User: The target is a DUF4325 domain-containing protein from Sphingobacteriaceae: MQEQTIIKVNLSDGDKLSLYKELVQNLDKITALLVGYHFKSRGRVINVSVIESSVEFIKPLMATFMVQYTIGQFNACADVDFTEAATMEMLVDINLEKAEAVITGEYIPEREPDEF

The starting nanobody, numbered sequentially along its chain: QVQLQESGGGLVQAGGSLRLSCAASGTIGSFKSAGWYRQAPGKEREFVATINFDGSTNYADSVKGRFTISRDNAKNTVYLQMNSLKPEDTAVYYCAVRVSFFRGTAYWGQGTQVTVSS

A model of the two together, with the target as the first chain:
């Protein structure tokens, strides 16, 4: 599976700080993207943040960044919370003409390889 | 560049327990998956346990019910809890981690010796 979303951005160029600020303004969409990875396992996505130092342009209008978040699971019988830290590397592809960016999460195969 | 540090191996009497740890450095993200393998002298390396992206686990039949794989993503560490150890479990234990499915990149530890005496 691979999840993606489109965000509205107001960028004049490809500087890291401006992109970081736009990503933070769109944390709701980034959170929704992450929910797609954890919905089938009933994982609740909370505490989503963008790691500012991870924002790195690989091309003029294309960057990578890392989000950190928590996956929560609730046991209805015991009312016991289980949480686990997680990260996701993301690709952002900026279209200045449309004032949009496409954010793509990592590819996770439905069946993981048996061997390392 | 990811580097793995294994620990927790040693000598233990049959019926005893050990906990192996495998900590990674050189990455800012959590593992996508991890596993444990073992190799006894003169034998092929064999699968022991894996933990997948979604947290599901797989075990070799020879260790089911005795061994438990787990992870702590905040510490970039994977564990193997080994209970009810048998002399047949004597081997060098290797951890492996996958940091990306797209690049197919996996990293291996140098191994830790586990010796189970009668």
């Amino acid at each position: 599976m691979q999840e993606q979303t489109i965000i509205k951005v107001n960028l004049s160029d490809g500087d890291k700080l401006s992109l970081y600020k736009e990503l933070v303004q769109n944390l709701d969409k980034i959170t929704a993207l992450l929910v797609g990875y954890h919905f089938k396992s009933r994982g609740r996505v909370i505490n989503v943040s963008v790691i500012e130092s991870s924002v790195e342009f690989i091309k003029p209008l294309m960057a990578t960044f890392m989000v950190q978040y928590t996956i929560g699971q609730f046991n209805a019988c015991a009312d016991v919370d289980f949480t686990e830290a997680a990260t996701m590397e993301m690709l952002v592809d900026i279209n200045l003409e449309k004032a949009e960016a496409v954010i793509t999460g990592e590819y996770i195969p439905e069946r993981e390889p048996d061997e390392f | 560049q990811v580097q793995l540090q294994e620990s927790g191996g040693g000598l233990v009497q049959a019926g005893g327990s050990l906990r192996l740890s495998c900590a990674a450095s050189g990455t800012i993200g959590s593992f996508k998956s991890a596993g444990w393998y073992r190799q006894a002298p003169g034998k092929e390396r064999e699968f022991v346990a894996t933990i997948n992206f979604d947290g599901s686990t797989n075990y070799a039949d020879s260790v089911k019910g005795r061994f438990t794989i787990s992870r702590d993503n905040a510490k970039n560490t994977v564990y193997l809890q080994m209970n009810s150890l048998k002399p047949e479990d004597t081997a060098v234990y290797y951890c492996a981690v996958r940091v990306s499915f797209f690049r197919g990149t996996a990293y291996w530890g140098q191994g830790t010796q586990v010796t189970v005496s009668s």

Advisor: All structures and binding outcomes here are computed, with no experimental measurements behind them.

User: Would T50N+F101P leave the nanobody binding any differently from the starting design?

Advisor: Yes, it is predicted to bind far more weakly, with no reliable pose. The binder's Thr50, in CDR2, only grazes the target's Phe116, whereas Phe101, in CDR3, rests against the target's Ile108, Pro109 and Glu112. Proline removes that ring and constrains the backbone, a plausible cause, though Asn50 may contribute.

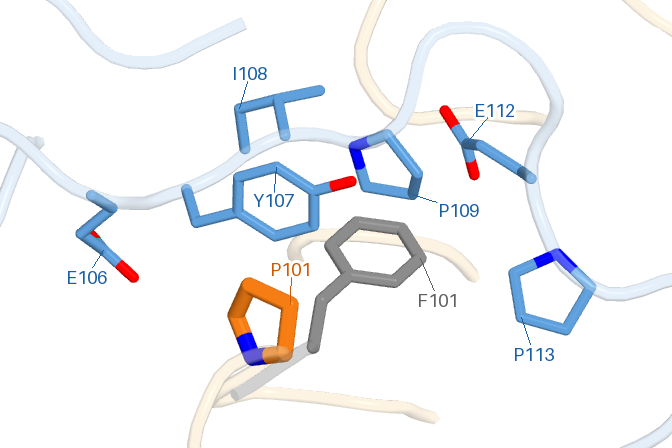
F101P overlaid on the starting pose near the target's Ile108, Pro109 and Glu112, with old side chains gray, new ones orange and target residues blue. Each close-up shows one of several predicted models, with close polar atoms joined by dashes; the text goes by what most predictions agree on, which may be fewer bonds.

User: Does A34M+F101R render the binder less effective?

Advisor: Yes, far less effective in the prediction, and no convincing complex forms. Arginine puts a charge where the binder's Phe101 covers a partly nonpolar patch. The binder's Ala34, in CDR1, just brushes the target's Phe116, and methionine may crowd that spot.

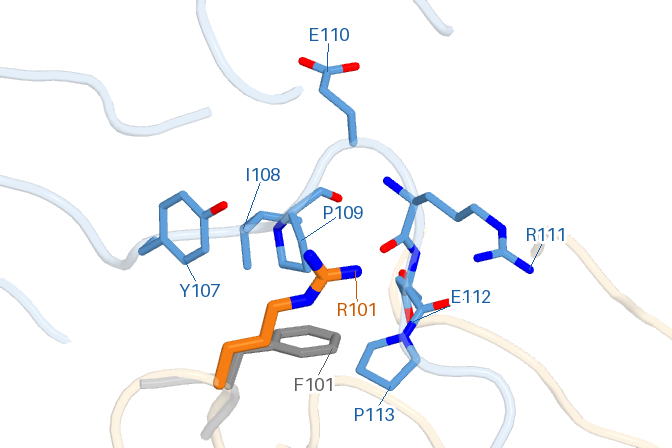
F101R overlaid on the starting pose beside the target's Ile108, Pro109 and Glu112.

User: Is the effect of F53K+V99R on affinity positive, negative or null?

Advisor: Strongly negative, as computed, leaving the pose uncertain. The binder's Phe53, in CDR2, nestles against the target's His38, Met88 and Ile108, while its backbone hydrogen-bonds to Glu112. Lysine seems a poor substitute on that largely greasy surface. The binder's Val99 has no lasting contact, so its role is unclear.

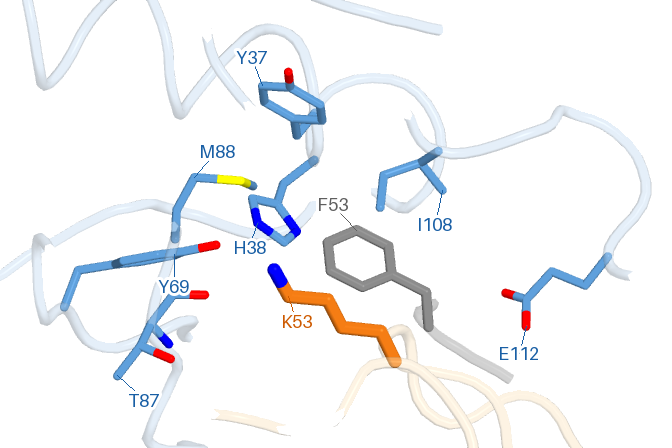
F53K overlaid on the starting pose near the target's His38, Met88 and Ile108.

User: Assume F53R+R98K+V99S were introduced. Is binding predicted to drop?

Advisor: Yes, it is predicted to drop steeply, with no dependable pose. A charge again replaces the binder's Phe53, and Val99 again changes. The binder's Arg98, in CDR3, lies against the target's Pro113 and Phe116 and hydrogen-bonds to the Glu115 backbone. Lysine keeps its charge, so the lost ring is the likelier culprit, although nothing isolates it.

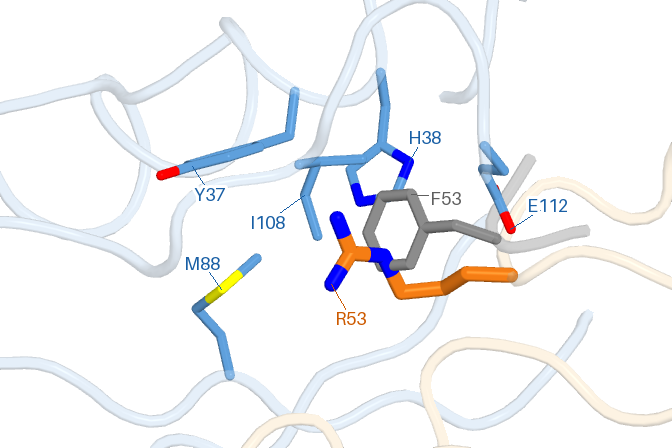
F53R overlaid on the starting pose near the target's His38, Met88 and Ile108.

User: Does S30A+K32N make this a weaker binder?

Advisor: Yes, a much weaker one by prediction, without a settled pose. In CDR1, the binder's Ser30 hydrogen-bonds with the target's Thr87, and Lys32 forms a salt bridge with the target's Glu106. Removing the hydroxyl and the charge together probably loosens this loop's hold.

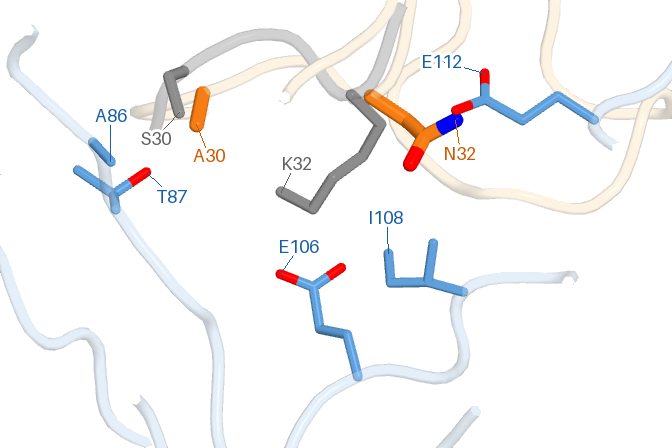
S30A and K32N overlaid on the starting pose near the target's Thr87 and Glu106.

User: Identify the impact of R98L+F101K on binding strength.

Advisor: Predicted strength decreases sharply, and the binder cannot be placed reliably. Leucine cannot make the hydrogen bond from the binder's Arg98 to the target's Glu115, and lysine lacks the flat face Phe101 offers the target's Ile108 and Pro109. Either loss could matter.

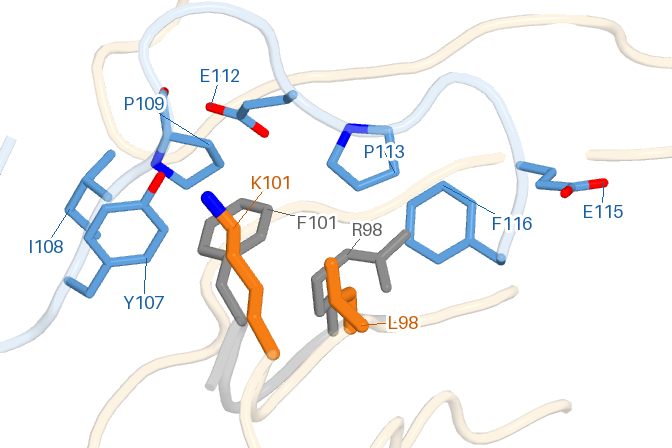
R98L and F101K overlaid on the starting pose near the target's Ile108, Pro109, Glu115 and Phe116.

User: Would A34Y+F101H change how well it binds?

Advisor: Yes, modelled binding is far weaker, with no credible pose. Histidine keeps a ring at the binder's position 101, but a smaller, more polar one. Tyrosine adds considerable bulk where the binder's Ala34 sits by the target's Phe116, so crowding is another possibility.

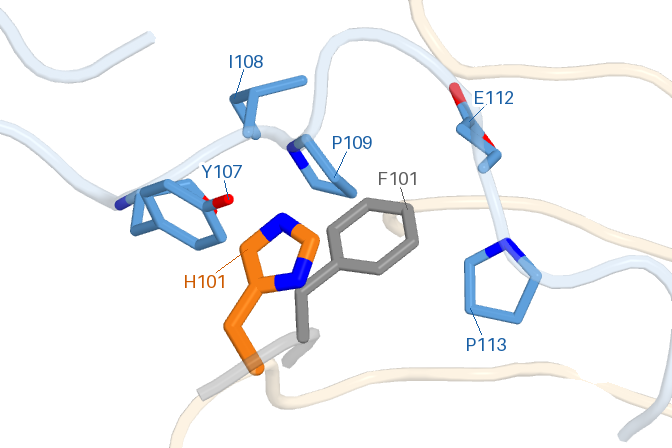
F101H overlaid on the starting pose beside the target's Ile108, Pro109 and Glu112.

User: Does R98P+F101Y make the binder less effective?

Advisor: Yes, it is expected to be far less effective, and the pose is unresolved. Tyrosine only adds a hydroxyl to the binder's Phe101. Proline at 98 removes the side chain reaching the target's Pro113, Glu115 and Phe116 and may distort CDR3, so tyrosine cannot be judged alone. The start remains the working design.

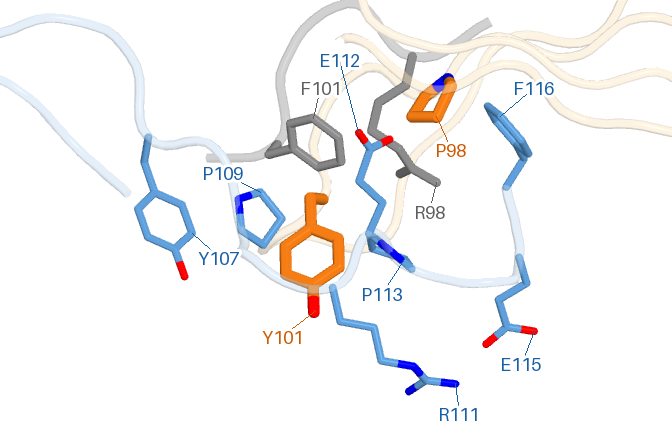
R98P and F101Y overlaid on the starting pose near the target's Pro109, Pro113 and Phe116.

User: Is the effect of K32R+A34G+T50V positive, negative or null?

Advisor: Positive in the prediction, and this becomes the working design. The binder's Arg32 keeps the salt bridge to the target's Glu106 and adds hydrogen bonds to Thr87, as arginine's broad, donor-rich tip allows. The binder's Val50, with a methyl replacing threonine's hydroxyl, now presses against the target's Pro113 and Phe116. Gly34, like the binder's earlier alanine, only skims that Phe116.

The pose also shifts. The binder's Ser30 loses its bonds to the target's Thr87, while its Ile28 reaches the target's Ser54. In the binder's framework, Tyr37 hydrogen-bonds to the target's Phe116 backbone and Phe47 meets the target's Glu115. No single swap can take the credit.

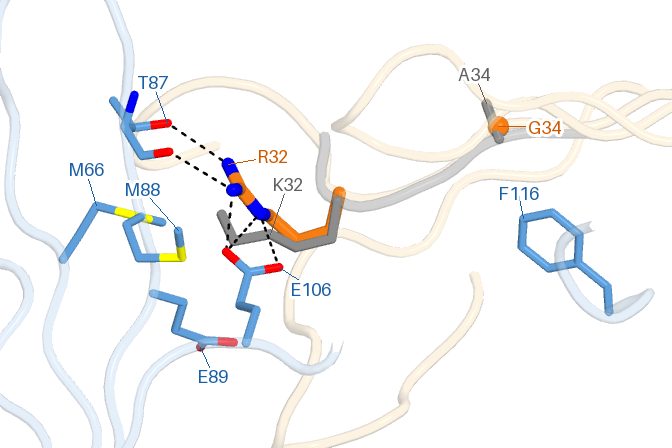
K32R and A34G near the target's Thr87, Glu106 and Phe116, with the old binder overlaid on the new pose.

User: Suppose R32W+R98D+F101G go in. Is binding predicted to drop?

Advisor: Yes, it is predicted to fall heavily, with no trustworthy pose. Tryptophan gives up the binder's salt bridge to the target's Glu106. Aspartate replaces the arginine resting on the target's Phe116, putting negative charge near an acidic tail. Glycine removes the binder's Phe101 ring, which in the shifted pose lies on the target's Glu106 and Tyr107. Any of these could hurt.

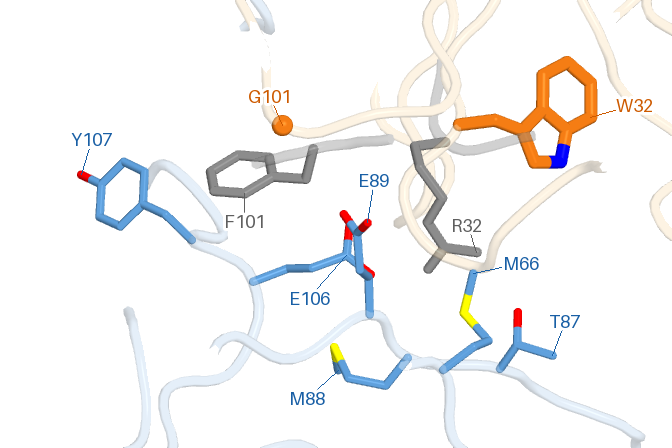
R32W and F101G overlaid on the working design's pose near the target's Thr87, Glu106 and Tyr107.

User: Could you tell me whether G35L+V50F+R103I makes it a weaker binder?

Advisor: Yes, far weaker as modelled, with no clear pose. The binder's Arg103, in CDR3, forms salt bridges with the target's Glu56 and Glu89 and leans on Ile58. Isoleucine cannot pair with those acids. The binder's Gly35 and Val50 both border the target's Phe116, and enlarging them may leave it too little room.

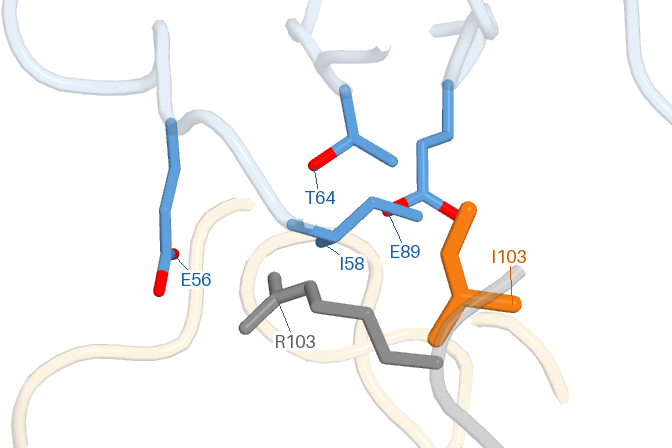
R103I overlaid on the working design's pose near the target's Glu56, Ile58 and Glu89.

User: What is the impact of D54N+R98K on binding strength?

Advisor: Predicted strength increases, and both swaps join the working design. The contacts explain little. The binder's Lys98 rests on the target's Phe116 as arginine did, and Asn54, in CDR2, grazes the target's Ile108 as aspartate did. Elsewhere, the binder's Phe102 gains contact with the target's Gly105. Shedding a negative charge may help against this acidic surface. R98K appeared earlier in a much weaker design, so its partners or the pose seem to matter.

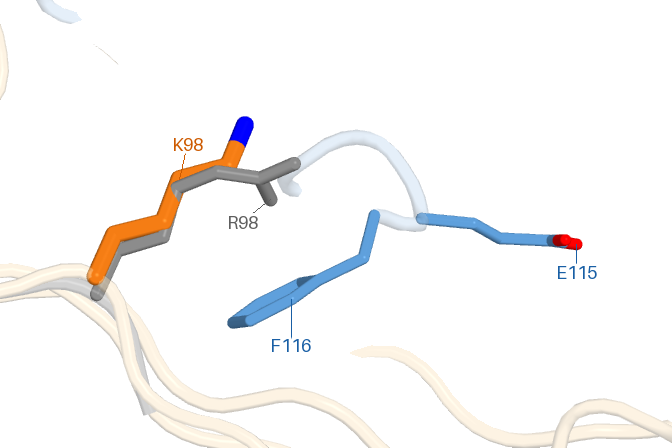
R98K beside the target's Glu115 and Phe116.

User: Would S30R+F53W bind any differently from the working design?

Advisor: Yes, far more weakly by prediction, in a shifted pose. The binder's Arg30 gains a salt bridge to the target's Glu84 and a backbone hydrogen bond with Ala85, where serine only brushed Met66. But the binder's Trp53 touches the target's His38 and Ile108, giving up phenylalanine's contacts with Met88 and Glu106.

The binder's Phe101 picks up the target's Ile108 and Pro109, while its Ile28 leaves the target's Ser54 and its Arg32 loses contact with Met66 and a hydrogen bond to Thr87. The new contacts apparently do not repay those losses.

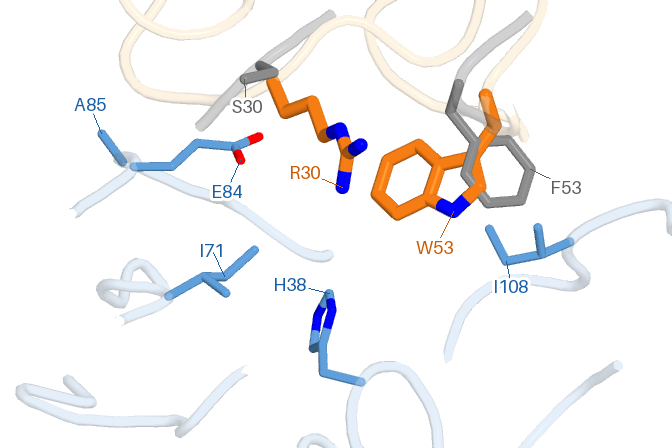
S30R and F53W near the target's His38, Glu84, Ala85 and Ile108, with the old binder overlaid on the new pose.

User: Does I28K+T105L render the binder less effective?

Advisor: No, it is predicted to be more effective, so both swaps carry forward. In CDR1, the binder's Ile28 touched the target's Ser54, and Lys28 reaches Ser53 too. A long, flexible side chain with a charged tip plausibly suits these polar residues. The binder's Ser30 also settles against the target's Thr87. Its CDR3 position 105 makes no consistent contact before or after, so leucine's contribution is unknown.

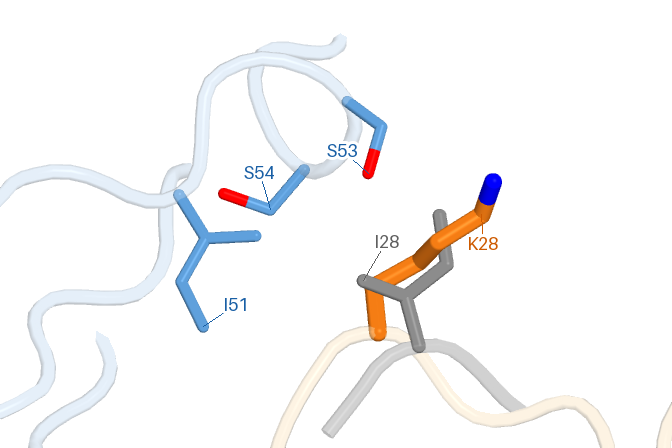
I28K beside the target's Ile51, Ser53 and Ser54.

User: Is the effect of G34M+K98F+R103Y positive, negative or null?

Advisor: Strongly negative in the computation, with no reliable pose. Tyrosine forfeits the salt bridge from the binder's Arg103 to the target's Glu56. Replacing the binder's Gly34 and Lys98 adds bulk around the target's Phe116 and removes another positive charge. Both crowding and lost attraction could contribute.

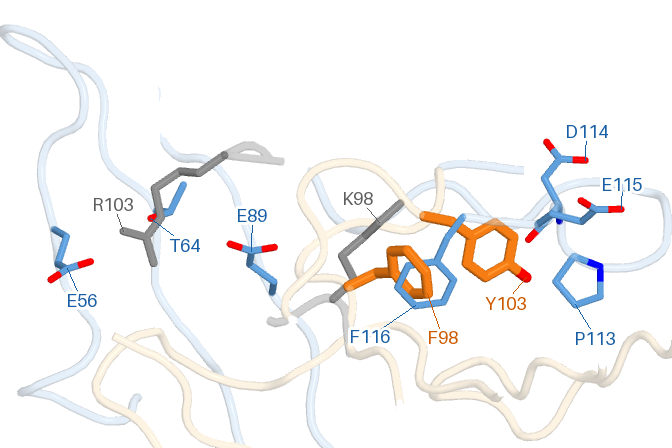
K98F and R103Y overlaid on the working design's pose near the target's Glu56, Glu89 and Phe116.

User: Assume G34Y+F53M were introduced. Is binding predicted to drop?

Advisor: Yes, it is predicted to drop a long way. The binder's Met53 touches only the target's Met88, whereas phenylalanine also spans Glu106 and Ile108, suggesting that greasiness without the ring's shape is insufficient. The binder's Tyr34 gains nothing, still just skimming the target's Phe116. Its Lys28 also leaves the target's Ser53 and Ser54, and its Arg32 stops lying against the target's Glu106.

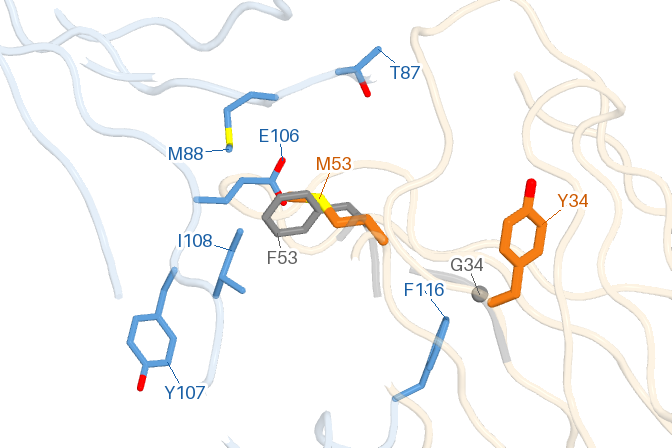
G34Y and F53M near the target's Met88, Glu106, Ile108 and Phe116.

User: Does N54G+S100L+F102W make this a weaker binder?

Advisor: Yes, much weaker as predicted, with no convincing pose. The binder's Phe102, in CDR3, fits among the target's Thr64, Glu89 to Leu91 and Thr104 to Glu106, where tryptophan may be too large. Leucine removes the hydrogen bond from the binder's Ser100 to the target's Glu89. The binder's Asn54 has little contact to lose, though glycine could loosen CDR2.

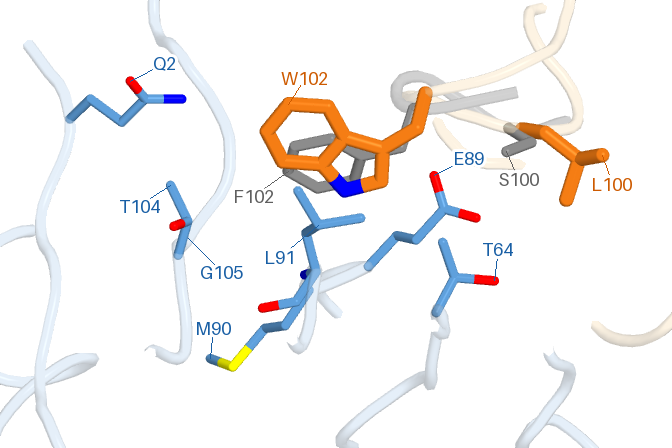
S100L and F102W overlaid on the working design's pose near the target's Thr64, Glu89, Leu91 and Thr104.

User: Which design is best overall, and what does this target want?

Advisor: The best carries I28K+K32R+A34G+T50V+D54N+R98K+T105L: QVQLQESGGGLVQAGGSLRLSCAASGTKGSFRSGGWYRQAPGKEREFVAVINFNGSTNYADSVKGRFTISRDNAKNTVYLQMNSLKPEDTAVYYCAVKVSFFRGLAYWGQGTQVTVSS

It is predicted to bind far better than the start, with moderate confidence in the interface.

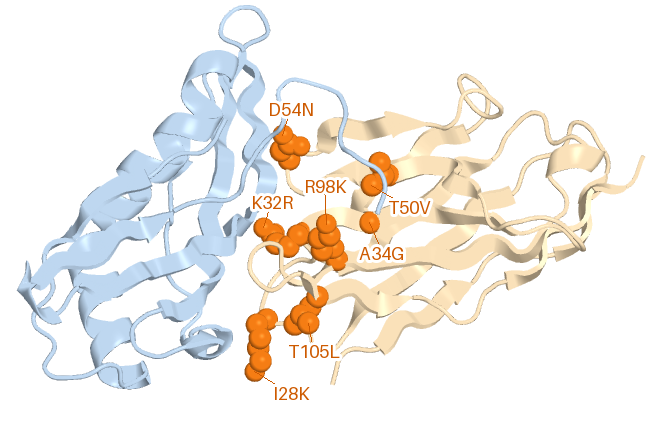
The final complex, with the target pale blue, the binder pale orange and the changed side chains as orange spheres.

Advisor: Because swaps always come in groups, preferences for single positions are inferences. The predictions favor phenylalanine at three binder positions: 53 on the target's Met88 and Ile108, 101 on its Glu106 and Tyr107, and 102 between its Leu91 and Thr104. They also favor polar partners for the target's acids, with the binder's Arg32 at Glu106 and neighboring Thr87, its Arg103 at Glu56, and its Ser100 at Glu89. The binder's Lys28 suits the target's Ser53 and Ser54.

The target's terminal Phe116 appears to want a snug cradle from the binder's Tyr37, Val50, Ala96, Lys98 and Ala106, with positions 34 and 35 kept small. The predictions favor leaving that space uncrowded and avoiding swaps that replace those three phenylalanines or remove positive charge at binder positions 32, 98 and 103.